The target is dihydrofolate reductase.

Target sequence: MKLIAAVDKNWAIGYKNQLLVSIPSDMKQFRQKTTGHIVVMGRKTLESFPGGLPLKNRRNIVLTSNRNYQVKDAVIVHSEEELKEELKKYDTDEIFVIGGESIYRMLEPLCDEAFITKIDHSYQADAHFPNLDADPSWVLKEESEENTCFDLEYVFARYERE

Starting binder: SPGRRERRRLRRQLDRIIGPRHAEDFEAYAGAFASEYGNAASFDDFAPQVRPYGFSDQVLALMKQLAAAFLAE

This is the structural model for those sequences.
């Protein structure tokens, strides 16, 4: 499976169930990489999207303990066991884990590639991504040149698990 | 189309306030926003994630109008 996230200098991903910042080229890359594929997320991540709606042109799989939770055009699972059974239906190369913190932690051991947007800033945050630079099983394979949006500096990084 | 003419007008206004380089970055943002979320949401759903860039409320209001003009196309 694949991980995709945008992180700050401290591997932070969010604050109060919101992304830290939106970057246009990151939104484009995310859409281009995930369109036509499967995205896996927690309920709070789905609810952080505009209108609380699933991402278009992707199979949305959402984990929540709320057994009454329903969203049109999303597959709802209620436990880690149900999630793993649902994921067996798909090619693992087609699955993107898109957050939040608990979903990244749960599924990172099953992932072998990570697409990380690294933002050159430190934000107030309450949610983090596992620090892949501190994990010897993960190797940085590619890093873009420095990019800028509204004077915010960032790079696109690709990691592989050895 | 009315959306295209309004978009050009708003873009020129934004160019004068934040400069053409930043206005180009915002137009890319508005395009990416419209492509991803279209009919599902408004710019107000993203306002918290744009505020860290430090834009004034007047600039954010123009950005909202520009995003809406993309949806009118």
């Amino acid at each position: 499976m694949k991980l995709i996230a945008a992180v700050d200098k401290n591997w932070a991903i969010g604050y109060k169930n919101q992304l830290l910042v939106s970057i246009p080229s990151d939104m484009k890359q995310f859409r281009q990489k995930t369109t036509g594929h499967i995205v896996v997320m927690g309920r709070k991540t789905l609810e952080s999207f505009p209108g609380g709606l699933p991402l278009k042109n992707r199979r949305n799989i959402v984990l929540t303990s709320n057994r009454n939770y329903q969203v049109k055009d999303a597959v709802i699972v209620h436990s880690e066991e149900e999630l793993k059974e649902e994921l067996k239906k798909y090619d693992t190369d087609e699955i993107f884990v898109i957050g939040g913190e608990s979903i990244y932690r749960m599924l990172e051991p099953l992932c072998d590639e990570a697409f990380i947007t690294k933002i050159d800033h430190s934000y107030q945050a309450d949610a983090h991504f596992p620090n892949l630079d501190a994990d010897p099983s993960w190797v940085l394979k590619e890093e873009s040149e420095e990019n800028t949006c509204f004077d915010l500096e960032y790079v696109f990084a690709r990691y592989e698990r050895e | 189309s009315p959306g295209r003419r309004e978009r050009r007008r708003l873009r020129r206004q934004l160019d004068r306030i934040i400069g053409p380089r930043h206005a180009e970055d915002f137009e890319a943002y508005a395009g990416a926003f419209a492509s991803e979320y279209g009919n599902a949401a408004s710019f107000d759903d993203f306002a918290p994630q744009v505020r860290p860039y430090g834009f004034s409320d007047q600039v954010l209001a123009l950005m909202k109008q520009l995003a809406a003009a993309f949806l009118a196309e």

All structures and binding effects described here are computed by a model, not measured.

With F33Q, would the binder hold the target more firmly? No, it is predicted to hold about as firmly as before. Binder F33, in helix 2, only grazes target M27. Glutamine rests more fully against it, and binder Y37 picks up target F49, to no clear benefit. The starting binder remains the template, the best design so far, from which each mutant is made.

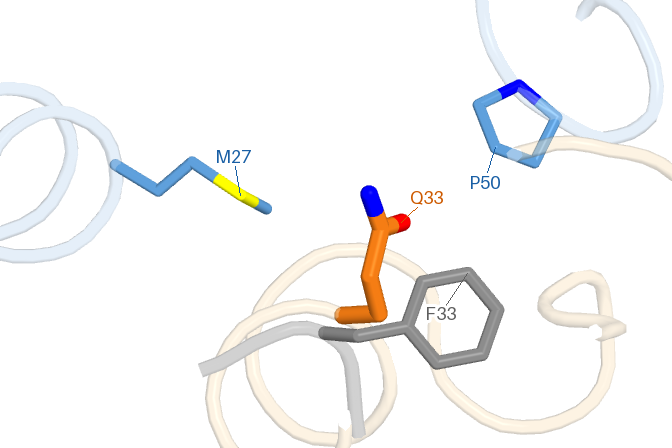
F33Q beside target M27 and P50, with the old side chain gray, the new one orange and target residues blue. These views use one predicted model apiece and draw its polar contacts as dashes; the text follows the consensus of the predictions, so the two can differ.

How does H22Y change binding? It leaves predicted binding as is. In helix 2, tyrosine keeps histidine's contact with target F150 and adds a hydrogen bond to target D151. Binder A28 and Y29 gain contacts too, but more contacts need not mean a better design, and the edit is not kept.

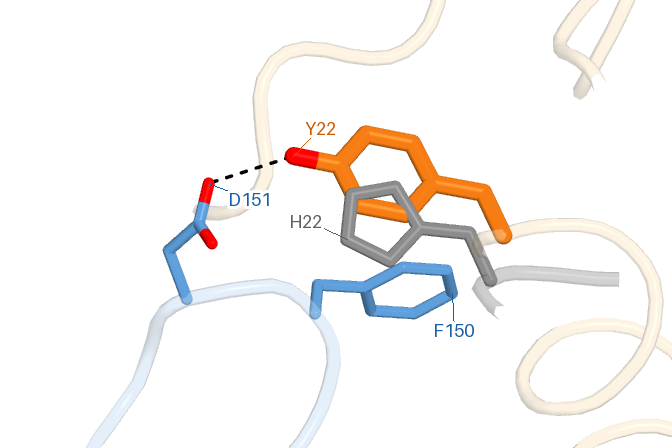
H22Y beside target F150 and D151.

What happens if we go with E36R and Y53F? Predicted binding gets much weaker, and the mutant cannot be placed reliably on the target. In the template, E36 in helix 2 forms salt bridges with target R31 and R58, while Y53 in helix 3 hydrogen-bonds to the backbone of target S22. Charge repulsion and the missing tyrosine hydroxyl could each hurt, though this pair cannot separate them. Both edits are dropped.

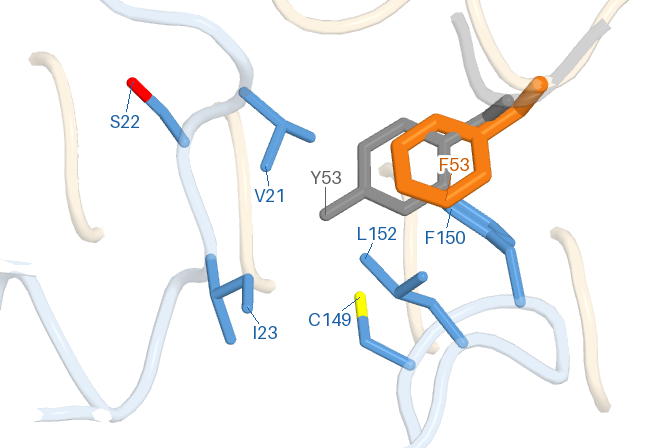
Y53F among target V21, S22, C149, F150 and L152.

Would E36H give a firmer hold? No, the predicted hold is less firm, and the template stands. The bound arrangement is uncertain, but a mostly neutral histidine is probably a poor substitute for glutamate beside the positive charges of target R31 and R58.

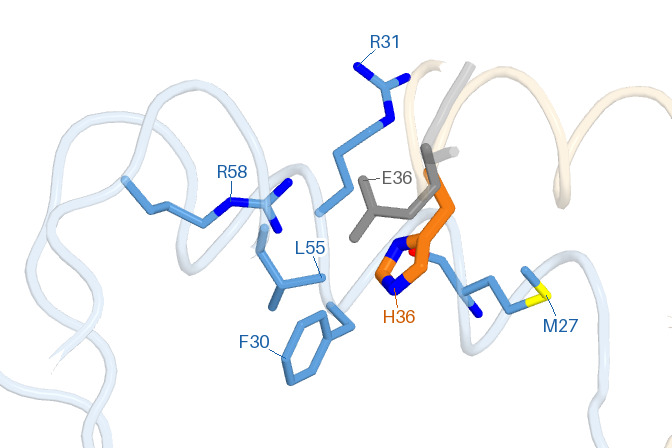
E36H near target M27, R31 and R58.

What do D45E and Q49F together do to binding? They leave it about level in the model, and neither is kept. In helix 3, binder E45 still touches target P50 and reaches the backbone of target G51 with a hydrogen bond. The new phenylalanine lies against target L19 and S22 but lacks glutamine's hydrogen bonds to target Q18 and S22. Binder E36 also loses its salt bridge to target R31, so gains and losses may cancel.

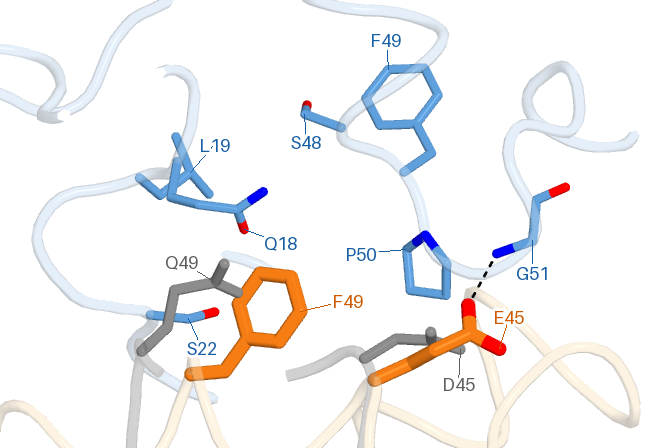
Q49F and D45E with target Q18, L19, S22, P50 and G51.

What happens to binding with Y37D? It is predicted to get much weaker, so the tyrosine stays. Binder Y37, in helix 2, leans on target P50, and aromatic rings generally pair well with proline. The mutant has no dependable bound structure, but a short, charged aspartate presumably suits this nonpolar surface badly.

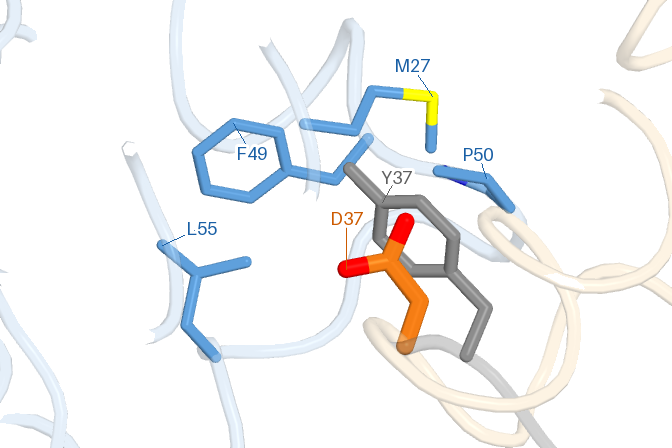
Y37D near target M27, F49, P50 and L55.

Would the binder grip more tightly with D25A? No, the computed grip is about the same, and the template is unchanged. Binder D25, in helix 2, touches target C149 and F150 and hydrogen-bonds to the latter's backbone. Alanine gives this up and merely brushes target P24, suggesting that those contacts bring little net benefit.

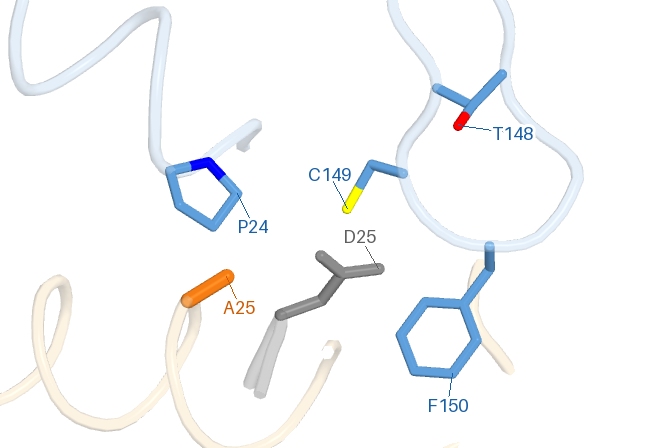
D25A near target P24, C149 and F150.

How does pairing D25I with E36W change binding? It sharply erodes predicted binding, and neither edit carries forward. The pair removes the binder acids that bond to the backbone of target F150 and to target R31 and R58. Losing the salt bridges is a plausible cause, but with two edits and no trustworthy placement, the blame cannot be assigned.

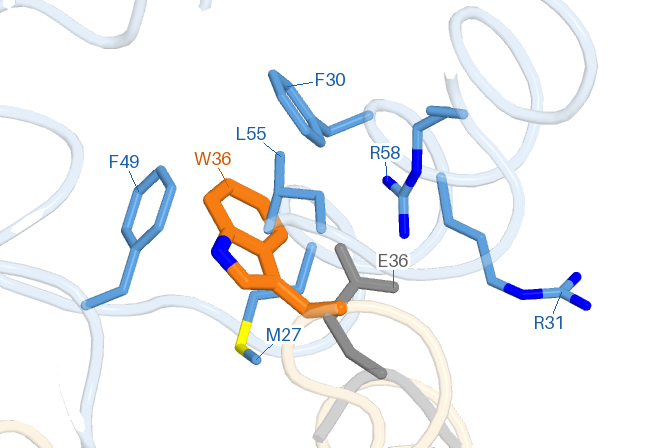
E36W among target M27, F30, R31 and R58.

What if we go with E36D? Binding is predicted to get weaker, so glutamate stays. Aspartate keeps the charge but is one carbon shorter. The model cannot settle how this mutant sits, yet the result suggests that binder position 36 needs reach as well as charge to engage the target arginines.

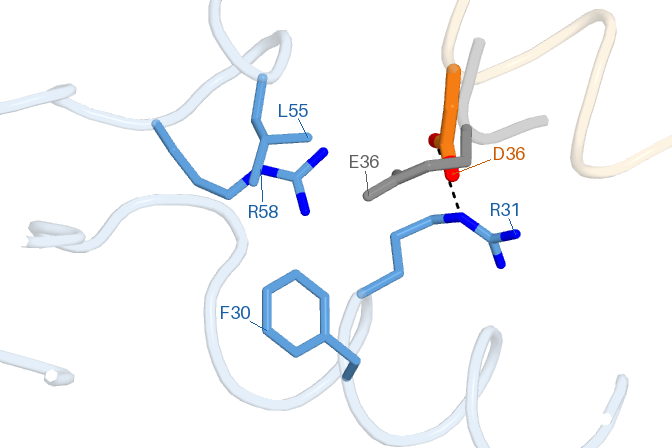
E36D near target F30, R31, L55 and R58.

With S42L and F55L, would the binder hold on more firmly? Yes, more firmly by prediction, and this mutant becomes the template. Binder S42, in helix 3, has no lasting contact, whereas leucine settles against target P50. In the binder's loop, the change from F55 to leucine gives up steady contact with target F150. Added nonpolar cover for the proline may explain the gain, although neither edit is tested alone.

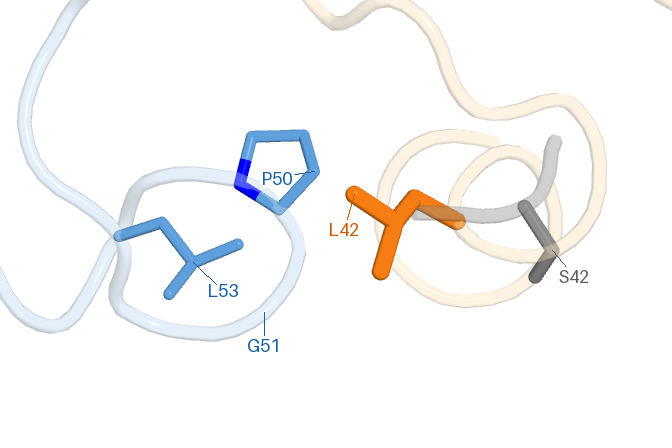
S42L beside target P50, G51 and L53.

How does A32E affect binding? It leaves predicted binding as is, and the template stands. Binder A32, in helix 2, touches only target M27. Glutamate also reaches target P24 and K28 and forms a salt bridge with target R31. However, binder E36 loses its own bridge to that arginine, so the edit may largely swap one partner for another.

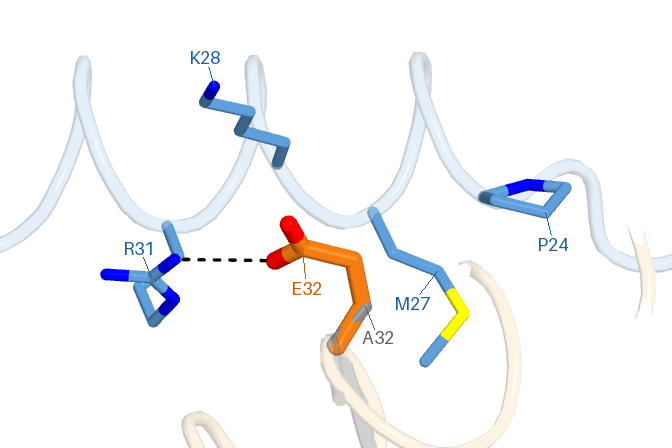
A32E with target P24, M27, K28 and R31.

What happens if we combine Y29L with A32E? Predicted binding improves greatly, and both edits enter the template. In helix 2, leucine gives up tyrosine's hydrogen bond to target S22 but nestles against target I23 as well as S22 and P24, while binder Q49 gains a hydrogen bond to that serine. Binder E32 makes the same contacts as it does alone. Since A32E by itself changes little, Y29L appears to make the difference, at least in its company, perhaps because a compact nonpolar side chain fits this stretch more closely.

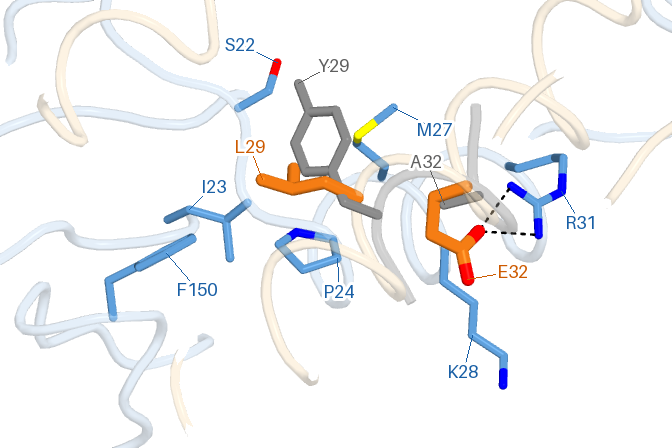
Y29L and A32E with target S22, I23, P24, M27, K28 and R31.

Would D25I with S35E tighten the hold? No, it is expected to be about as firm as before, and neither helix 2 edit is kept. Isoleucine still lies against target C149 and F150, without aspartate's hydrogen bond. Binder E35 makes fuller contact with target R31 than serine does and adds a hydrogen bond through its backbone to target K56. Binder position 25 again looks tolerant.

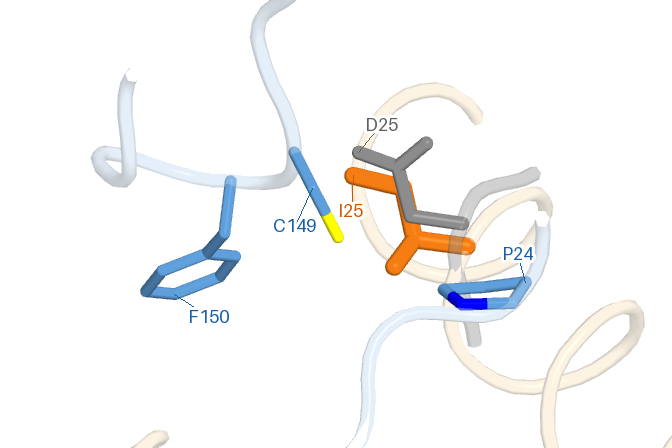
D25I beside target P24, C149 and F150.

What does L29R do to binding? It severely erodes it in the model, so leucine stays. Arginine touches target P24 and M27 but leaves target S22 and I23, and binder D25 and A28 lose contacts nearby. A long, charged side chain seems ill suited to the spot that leucine fills.

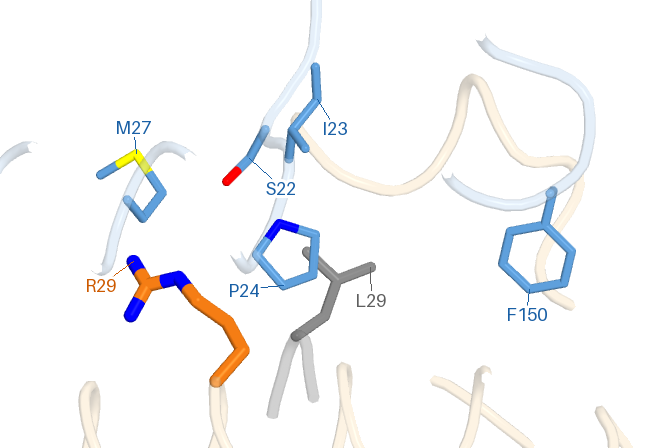
L29R near target S22, I23, P24 and M27.

What happens to binding if we go with F26A? It is predicted to improve, and the edit joins the template. Binder F26, in helix 2, presses against target F150, which alanine hardly reaches, while binder Y53 gains contact with target S22. Removing the ring may let its neighbours seat better, though the contacts alone do not clearly explain the gain.

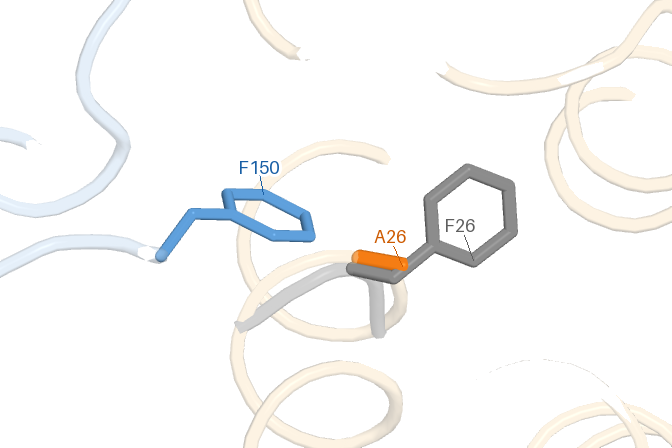
F26A beside target F150.

On this template, would L29R make the binder hold more firmly? No, far less firmly by prediction, and it is dropped. This time arginine keeps leucine's contacts with target S22, I23 and P24, adds target M27 and hydrogen-bonds to the serine. Yet binder Q49 loses hydrogen bonds to target Q18 and S22, and binder L42 leaves target G51. The cost of burying a charge and disturbing other contacts probably outweighs the new bonds.

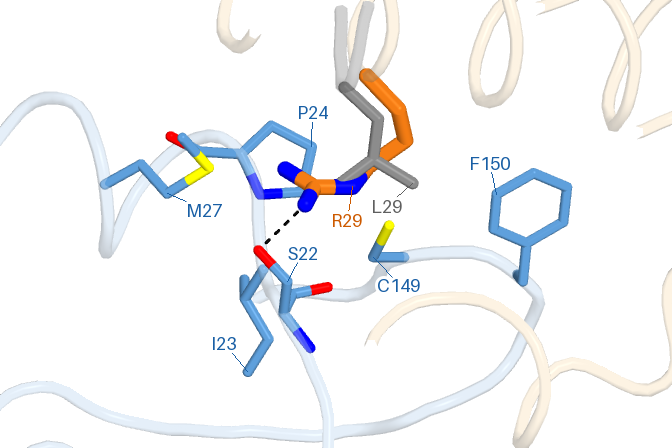
L29R with target S22, I23, P24, M27, C149 and F150.

How do F46W and Y53A change binding? They erode predicted binding, and both helix 3 edits are discarded. Tryptophan keeps contact with target M27 while trading target S22 for P50. Alanine loses everything that binder Y53 supplies: contact with target V21, S22, C149, F150 and L152, and a hydrogen bond to the serine's backbone. That loss is the likelier cause, though the tryptophan may contribute.

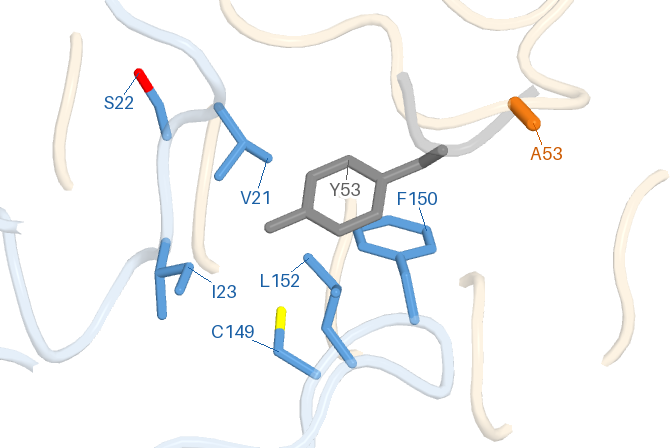
Y53A among target V21, S22, C149, F150 and L152.

What if we go with E36Q and L55G? Modelled binding gets weaker, and the template stands. Glutamine has glutamate's length, but offers target R58 a hydrogen bond in place of a salt bridge. Binder L55 touches target F150 in this template, and glycine removes that contact while probably loosening the loop. Either edit could be responsible.

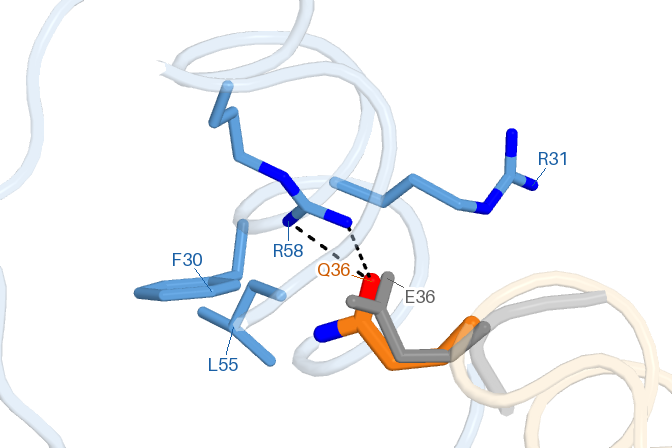
E36Q near target F30, R31, L55 and R58.

Would E36W with F46M give a firmer grip? No, the predicted grip is less firm, and neither edit is kept. Tryptophan spreads over target M27, F30, R31 and L55 and hydrogen-bonds to the methionine's backbone, but the salt bridge to target R58 is gone. Binder M46 only skims target S22 and M27, where phenylalanine sits snugly. Tryptophan's broader contact apparently cannot make up for what the pair removes.

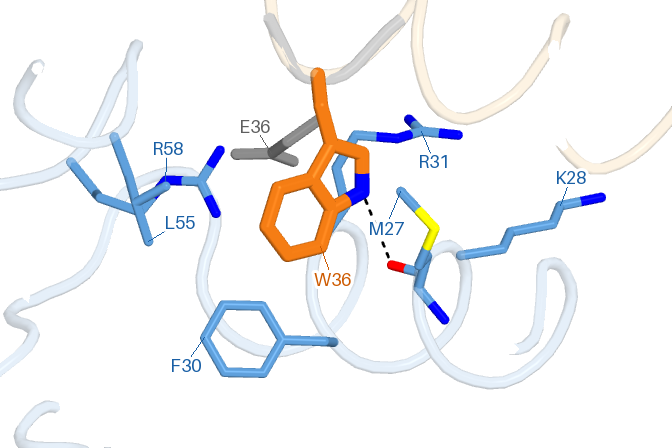
E36W among target M27, F30, R31, L55 and R58.

The best design in the series carries F26A, Y29L, A32E, S42L and F55L. It is predicted to bind far better than the start, and its interface is modelled with confidence.

Final binder: SPGRRERRRLRRQLDRIIGPRHAEDAEALAGEFASEYGNAALFDDFAPQVRPYGLSDQVLALMKQLAAAFLAE

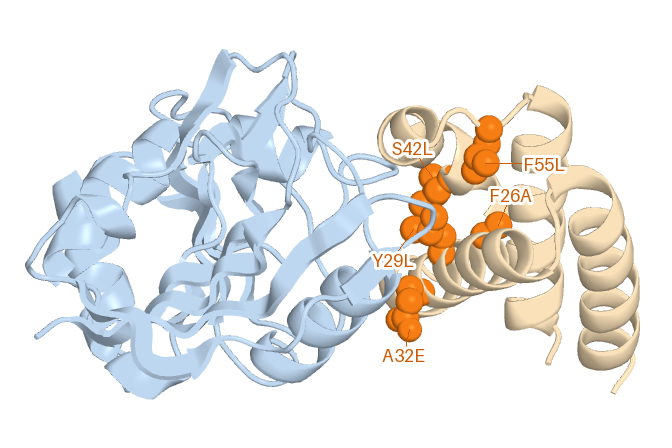
The final complex, with the target pale blue, the binder pale orange and side chains that differ from the start as orange spheres.

Against this target, the predictions favor close nonpolar fit supported by a well-placed negative charge. On binder helix 2, that means leucine at 29 against target S22, I23 and P24, tyrosine at 37 against target P50, and glutamate at 36 reaching target R58. Every mutant that replaces this glutamate fares worse. A small alanine is preferred to phenylalanine at binder position 26, and glutamate at 32 can pair with target R31, though it brings little alone.

On binder helix 3, the favored side chains are leucine at 42 over target P50, phenylalanine at 46 by target S22 and M27, and tyrosine at 53 spanning target V21 and the patch around F150. The evidence for these comes from paired edits and is less certain. Binder positions 22, 25, 33, 35, 45 and 49 tolerate the changes tried without clear gain. The predictions argue against arginine at 29, aspartate at 37, a shorter or non-acidic side chain at 36 and, more tentatively, removing the ring at 53. Extra contacts deserve weighing against those they displace.